Scientist: What surface does this nanobody cover on its target, a Rap1a immunity protein domain-containing protein from Kiloniella?

The target sequence: MFRIFIFGFLLFTSSNSFAGQQLTNKELAQLCNSEDRWYGGLCNGYITGTVESLLEMREQGLIAEAFCFPANTQRGQYIDLIRQSFANKAETQSAFENIVLTLREKYPCE

The starting nanobody: DVQLQASGGGSVQAGGSLRLSCVASQNIDRIYPMGWYRQVPGSQRERVALIFLDITNYAGSVEGRFTISRDNAKNSIYLQMNNLKPEDSAVYYCRADSDGSYWGQGTQVTVSS

Colleague: It covers helical residues K26, E27, Q30, L31, W38, Y39 and L42 and nearby loop residues, including L23, S34 and D36, a mix of greasy and polar side chains. Numbering is sequential along each chain, with no antibody scheme. Every structure and binding effect here is computed, not measured.

Scientist: Each design modifies the parent sequence, the best binder so far, and is compared with it. Is the design with L50I, D97N and S98D better, worse or tied?

Colleague: It is predicted to be far worse, with no reliable pose. Binder L50 packs against target W38 and Y39, and binder D97 hydrogen-bonds to target S34. Isoleucine's earlier branch could disturb that packing, but the charge changes could also matter.

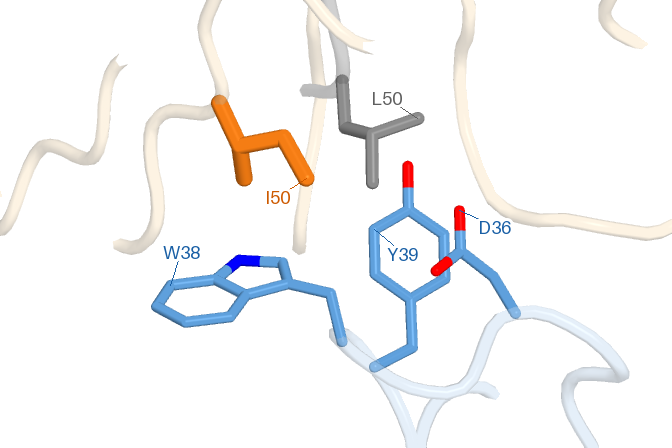
L50I near target D36, W38 and Y39, with old side chains gray, new ones orange and target residues blue. In every panel, a dashed line is a polar contact in that particular model; a bond that most other predictions lack is treated as absent in the text.

Scientist: True or false: Y32F, P33L and L53R are predicted to cost some binding.

Colleague: False; the predicted gain is large, and this becomes the parent sequence. In CDR1, F32 keeps tyrosine's contacts with target K26, E27 and Q30, while L33 adds target L31 to proline's Q30 and Y39. In CDR2, R53 replaces packing against target E27 with a salt bridge and hydrogen-bonds to the target's Q21 backbone. Binder D97 loses its packing on target S34. Added hydrophobic contact and charge pairing plausibly help, though the credit cannot be divided.

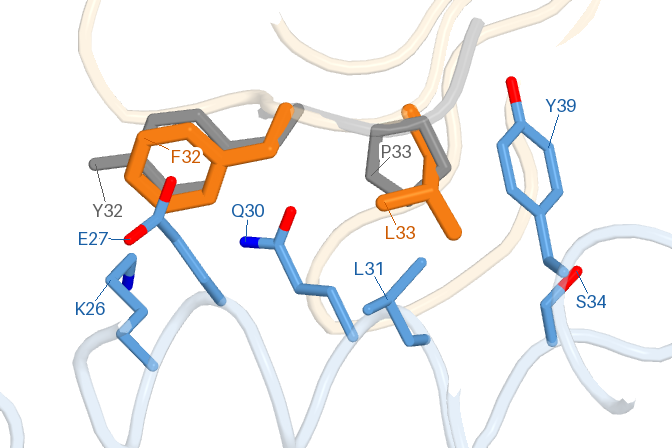
Y32F and P33L beside target K26, E27, Q30, L31 and Y39.

Scientist: Do R30M, L33F and L50I weaken or strengthen the modelled grip?

Colleague: They weaken it greatly in the prediction, leaving the placement uncertain. Methionine removes a positive charge near target K26, but the other substitutions reshape two leucines that touch target Y39, possibly spoiling the fit.

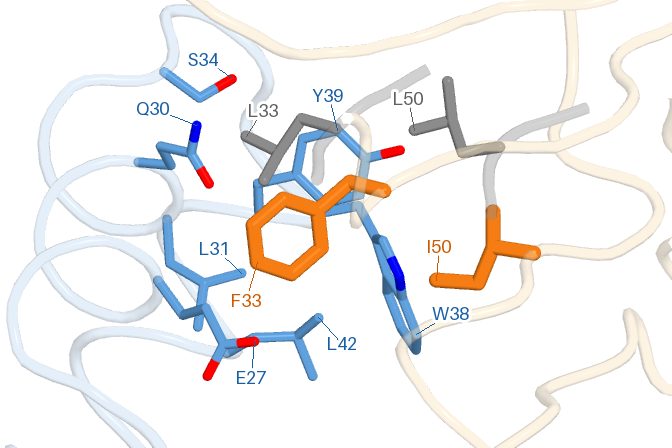
L33F and L50I near target L31, W38 and Y39.

Scientist: Is weaker binding predicted for F32K, F52W and N57A?

Colleague: Yes, far weaker binding is predicted, without a dependable complex. Binder F52 nestles among target L23, E27, L31, W38 and L42, where tryptophan may be too big. F32K also puts positive charge near target K26, and N57A shortens a side chain touching target W38.

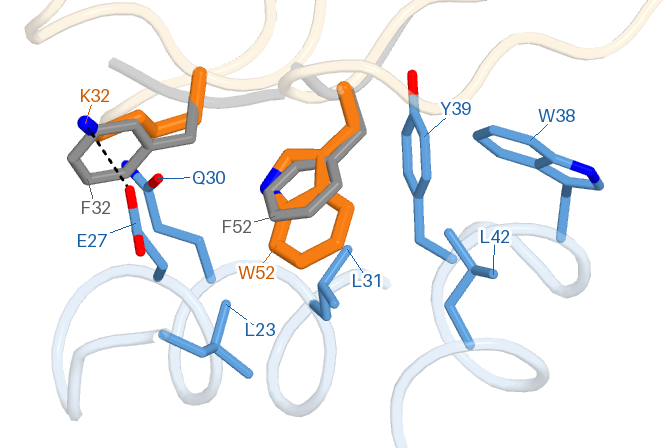
F52W and F32K among target L23, E27, L31 and W38.

Scientist: What follows from F32G, L33F and F52R?

Colleague: Decline, a steep one in the model, which finds no convincing pose. Glycine removes the ring lying against target K26, E27 and Q30, and arginine brings charge to a largely hydrophobic patch. All three packing positions change together, so the cause is unresolved.

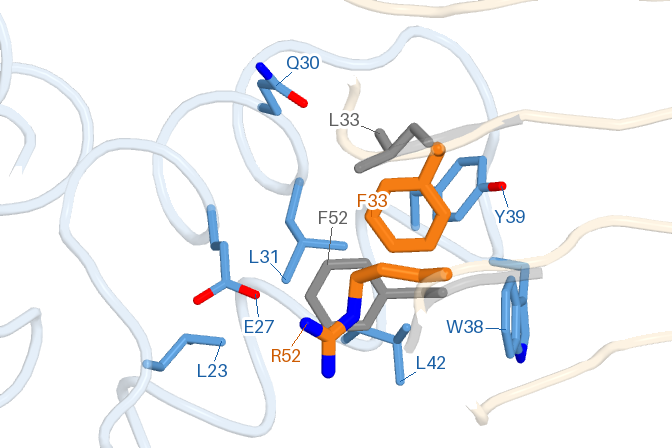
F52R and L33F, overlaid on the parent's pose, near target L31, W38 and Y39.

Scientist: How would you label F32L, R53G and R95Y?

Colleague: Predicted far worse, with no settled binding mode. Glycine cannot make binder R53's salt bridge to target E27, and leucine lacks F32's flat ring. Binder R95 only grazes target E35, so its part is unclear.

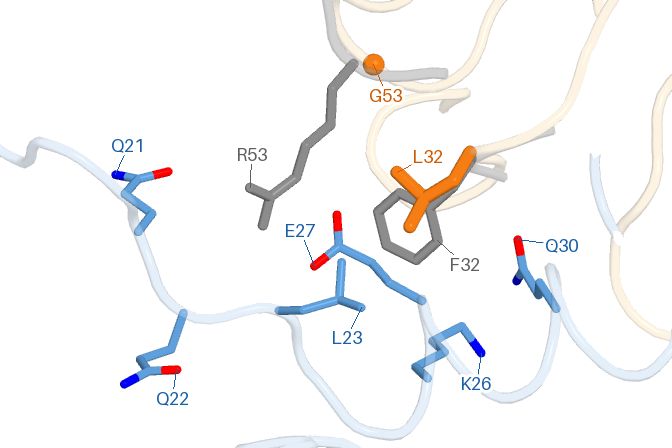
F32L and R53G, overlaid on the parent's pose, near target Q21, K26 and E27.

Scientist: True or false: F32I, L33R and L50F are expected to lose binding.

Colleague: True, heavily, according to the prediction, and the docking is uncertain. Arginine replaces a leucine that touches target L31 and Y39, where charge may be costly to bury. Binder positions 32 and 50 stay hydrophobic but change shape.

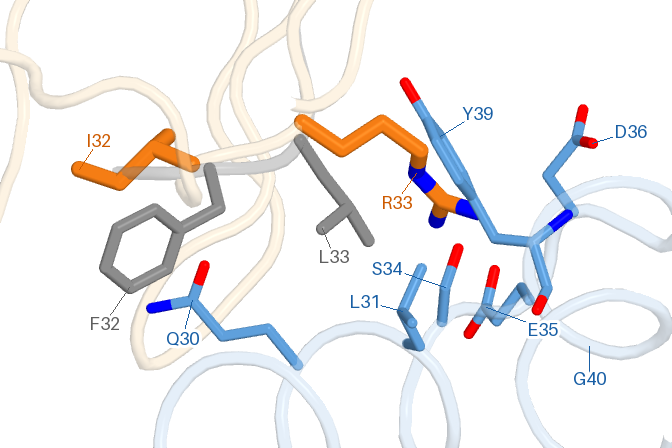
L33R and F32I, overlaid on the parent's pose, near target Q30, L31 and Y39.

Scientist: Is the computed hold stronger or weaker with I31K, R53A and T56I?

Colleague: Much weaker, as modelled, with no trustworthy pose. Binder I31 and T56 hardly reach the target, so losing R53's bonds to target Q21 and E27 is the most visible suspect.

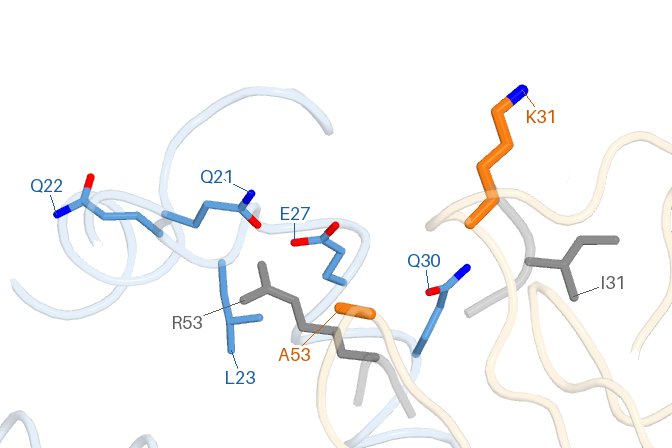
R53A and I31K near target Q21, E27 and Q30.

Scientist: Is T56I alone expected to bind less well?

Colleague: No, comparable binding is expected, and the parent sequence stays. Threonine and isoleucine both just brush target W38. That suggests the previous loss comes from I31K, R53A or both.

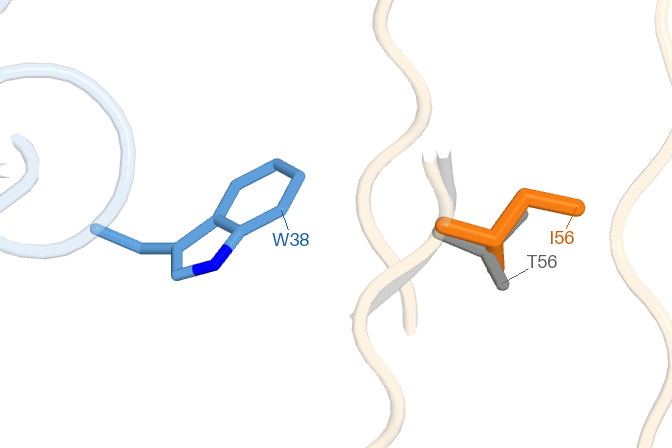
T56I beside target W38.

Scientist: A verdict on the effect of I51K?

Colleague: Improvement, by prediction, so it is carried forward. Binder position 51 hydrogen-bonds to target Y39 through its backbone before and after, and binder R53 gains packing against target L23. Lysine may subtly reposition CDR2, but its own contacts do not explain the gain.

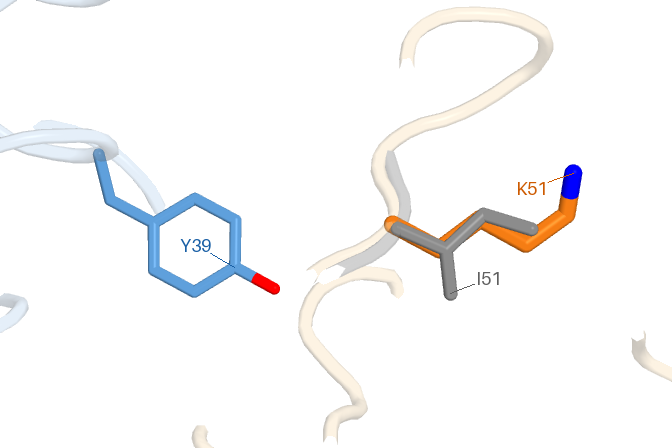
I51K beside target Y39.

Scientist: Better, worse or tie for T56V?

Colleague: A predicted tie, leaving the parent sequence unchanged. Valine, like threonine, only skims target W38, so the hydroxyl here appears to contribute little.

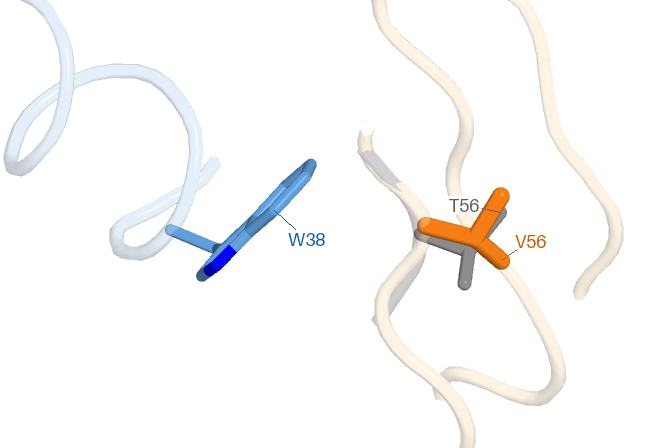
T56V beside target W38.

Scientist: True or false: I31S, K51Y and R53Q give up some predicted binding.

Colleague: True, the model ranks them lower. Binder Q53 hydrogen-bonds to target E27, but arginine's salt bridge, L23 packing and bonds to the Q21 and Q22 backbone disappear. Y51 keeps the backbone bond to target Y39. CDR1 also rearranges: S31 packs against target K26 and E27, F32 leaves K26, and R30 trades its bond to target Q30 for contacts with Q21, Q22 and E27. These apparently fail to compensate.

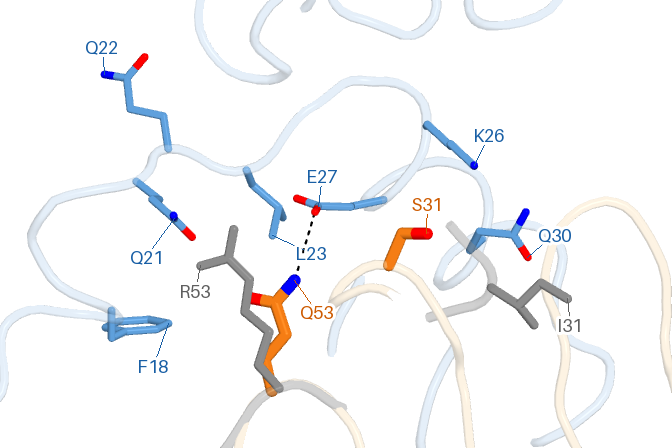
R53Q and I31S near target Q21, Q22, L23, K26 and E27.

Scientist: Do I31M, L50W and I55L loosen or tighten the modelled grip?

Colleague: They are predicted to loosen it sharply, and no clear pose emerges. Binder L50 and I55 both rest against target W38. Tryptophan at 50 might crowd that ring, though the substitution is not tested alone.

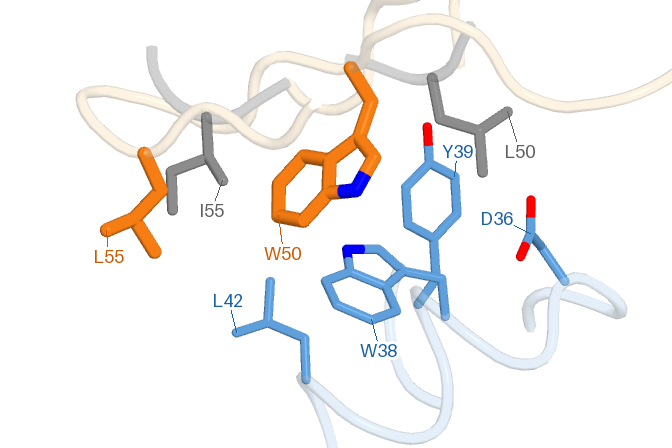
L50W and I55L near target W38 and Y39.

Scientist: Is poorer binding expected from L33F, K51I and S98M?

Colleague: Yes, far poorer binding is expected, with the orientation unresolved. K51I reverses a favorable substitution, L33F enlarges a side chain packed against target Q30, L31 and Y39, and S98M alters a fringe position near target Q30.

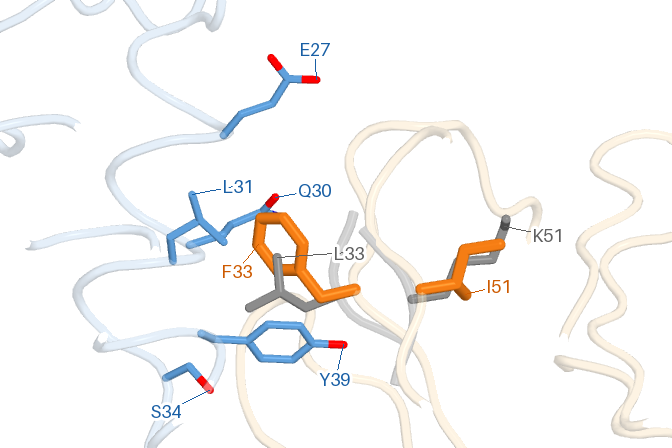
L33F and K51I near target Q30, L31 and Y39.

Scientist: Sum up R53K, N57D and S98I.

Colleague: Decline, a large predicted one, without a credible pose. Lysine keeps the charge but lacks arginine's branched hydrogen-bonding tip, which may be needed to span target E27 and the Q21 and Q22 backbone. N57D also puts charge against target W38.

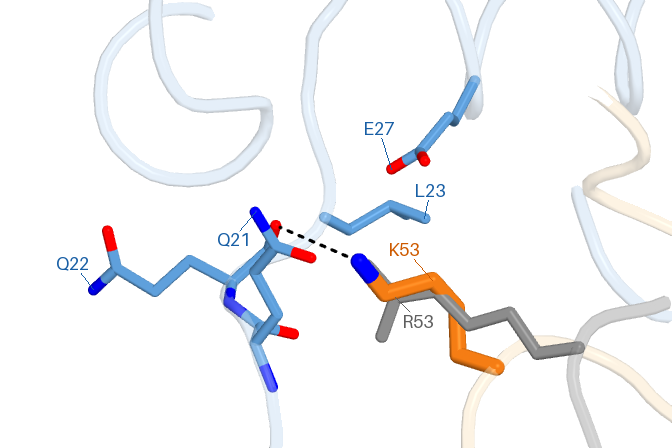
R53K near target Q21, Q22, L23 and E27.

Scientist: Which label fits R30S, I55D and D97Q?

Colleague: Better, in the prediction, and this is the new parent sequence. Binder S30 keeps the backbone bond to target Q30 while shedding arginine's packing and like-charge clash with target K26. D55 still packs against target W38, and Q97 still hydrogen-bonds to target S34. Relieved repulsion is plausible, as is removing an acid near target E35 and D36, but neither is isolated.

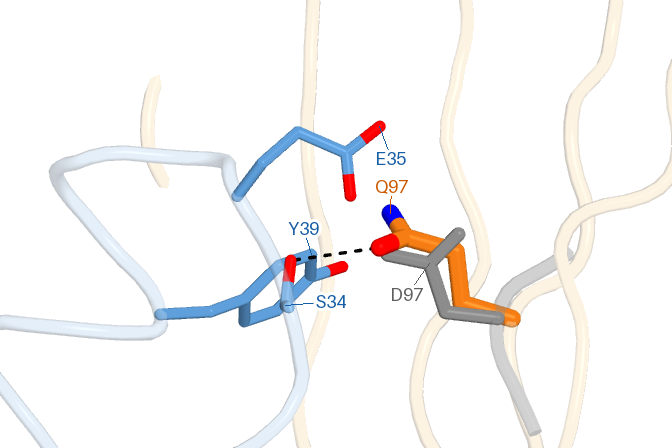
D97Q near target S34, E35 and Y39.

Scientist: True or false: L33F by itself is predicted to cost binding.

Colleague: True, and the computed loss is large. Leucine contacts target Q30, L31 and Y39, whereas phenylalanine keeps only Y39 and lies against polar S34 and D36. The ring probably cannot fit where leucine sits, which could also account for the earlier designs containing it.

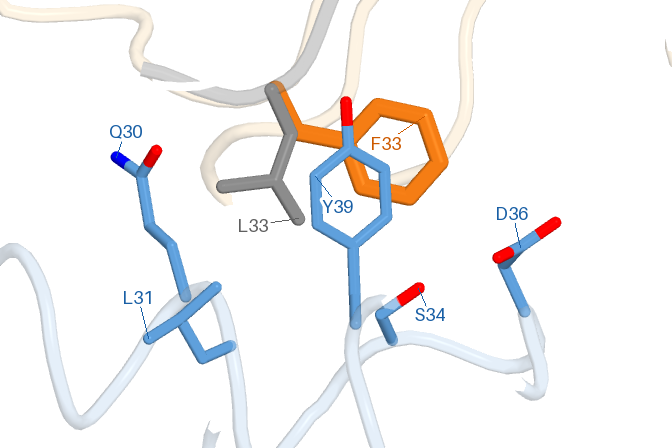
L33F among target Q30, L31, S34, D36 and Y39.

Scientist: Do I31L, L50Q and Q97T strengthen or weaken the predicted hold?

Colleague: They weaken it severely, as computed, with no dependable placement. Glutamine makes binder position 50 polar against target W38 and Y39, and threonine at 97 may be too short to reach target S34.

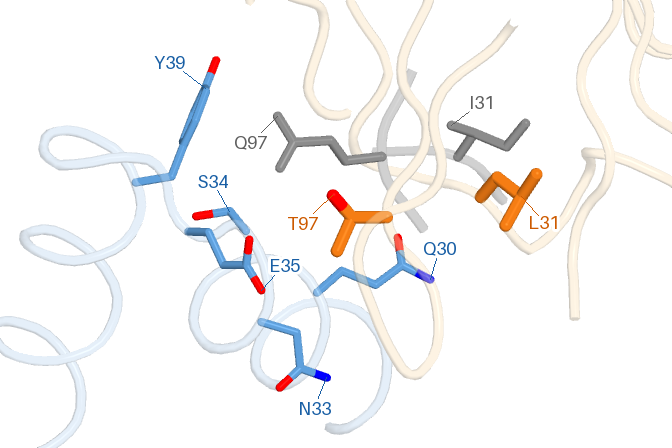
Q97T and I31L near target Q30, S34 and E35.

Scientist: Is the design with L33P, R53L and Q97D expected to bind less well than the parent sequence?

Colleague: Yes, much weaker binding is predicted, and the pose is uncertain. All three restore starting residues, presumably giving up the packing on target L31 and the salt bridge to target E27 together.

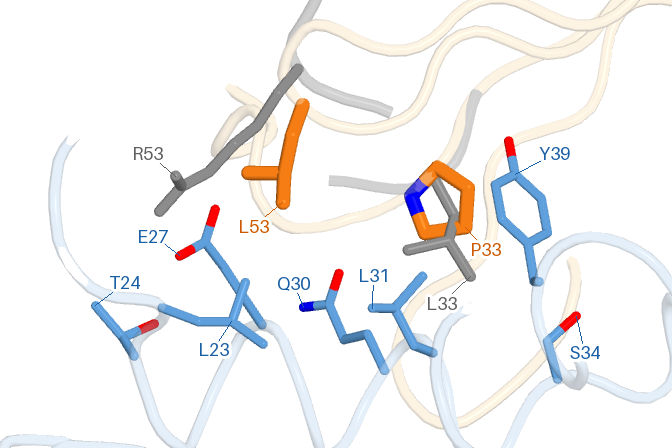
L33P and R53L, overlaid on the parent's pose, near target E27, L31 and Y39.

Scientist: Which design is best overall?

Colleague: The one carrying R30S, Y32F, P33L, I51K, L53R, I55D and D97Q. It is predicted to bind far better than the start, with a confidently modelled interface.

Its sequence: DVQLQASGGGSVQAGGSLRLSCVASQNIDSIFLMGWYRQVPGSQRERVALKFRDDTNYAGSVEGRFTISRDNAKNSIYLQMNNLKPEDSAVYYCRAQSDGSYWGQGTQVTVSS

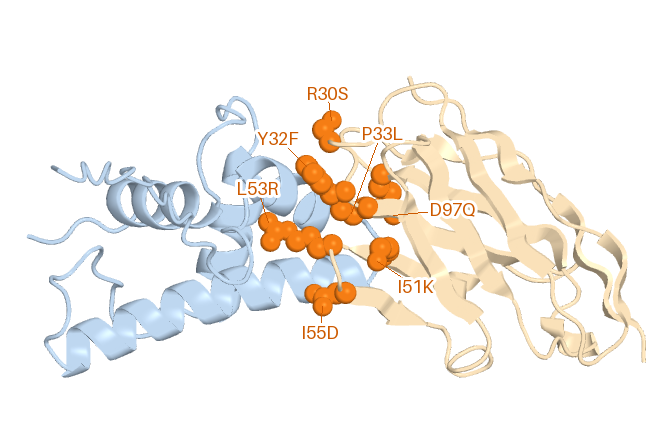
The final complex, with the target pale blue, the binder pale orange and changed side chains as orange spheres.

Scientist: What does this target want from a binder?

Colleague: The predictions favor closely fitted hydrophobic side chains: binder F32 along target K26, E27 and Q30, L33 against L31 and Y39, L50 against W38 and Y39, and F52 among L23, L31, W38 and L42.

Around them, they favor arginine at binder 53 for target E27 and the neighboring backbone, and lysine at 51, for unclear reasons. The best design also has a small neutral residue at 30, glutamine at 97 bonding to target S34, Y37 bonding to target D36, and R95 pairing with target E35. Binder position 56 tolerates the modest hydrophobic swaps tried.

The clearest thing to avoid is phenylalanine at 33. Replacing R53, adding bulk or charge at 50 or 52, and removing the ring at 32 also look risky, although that evidence comes only from combined substitutions.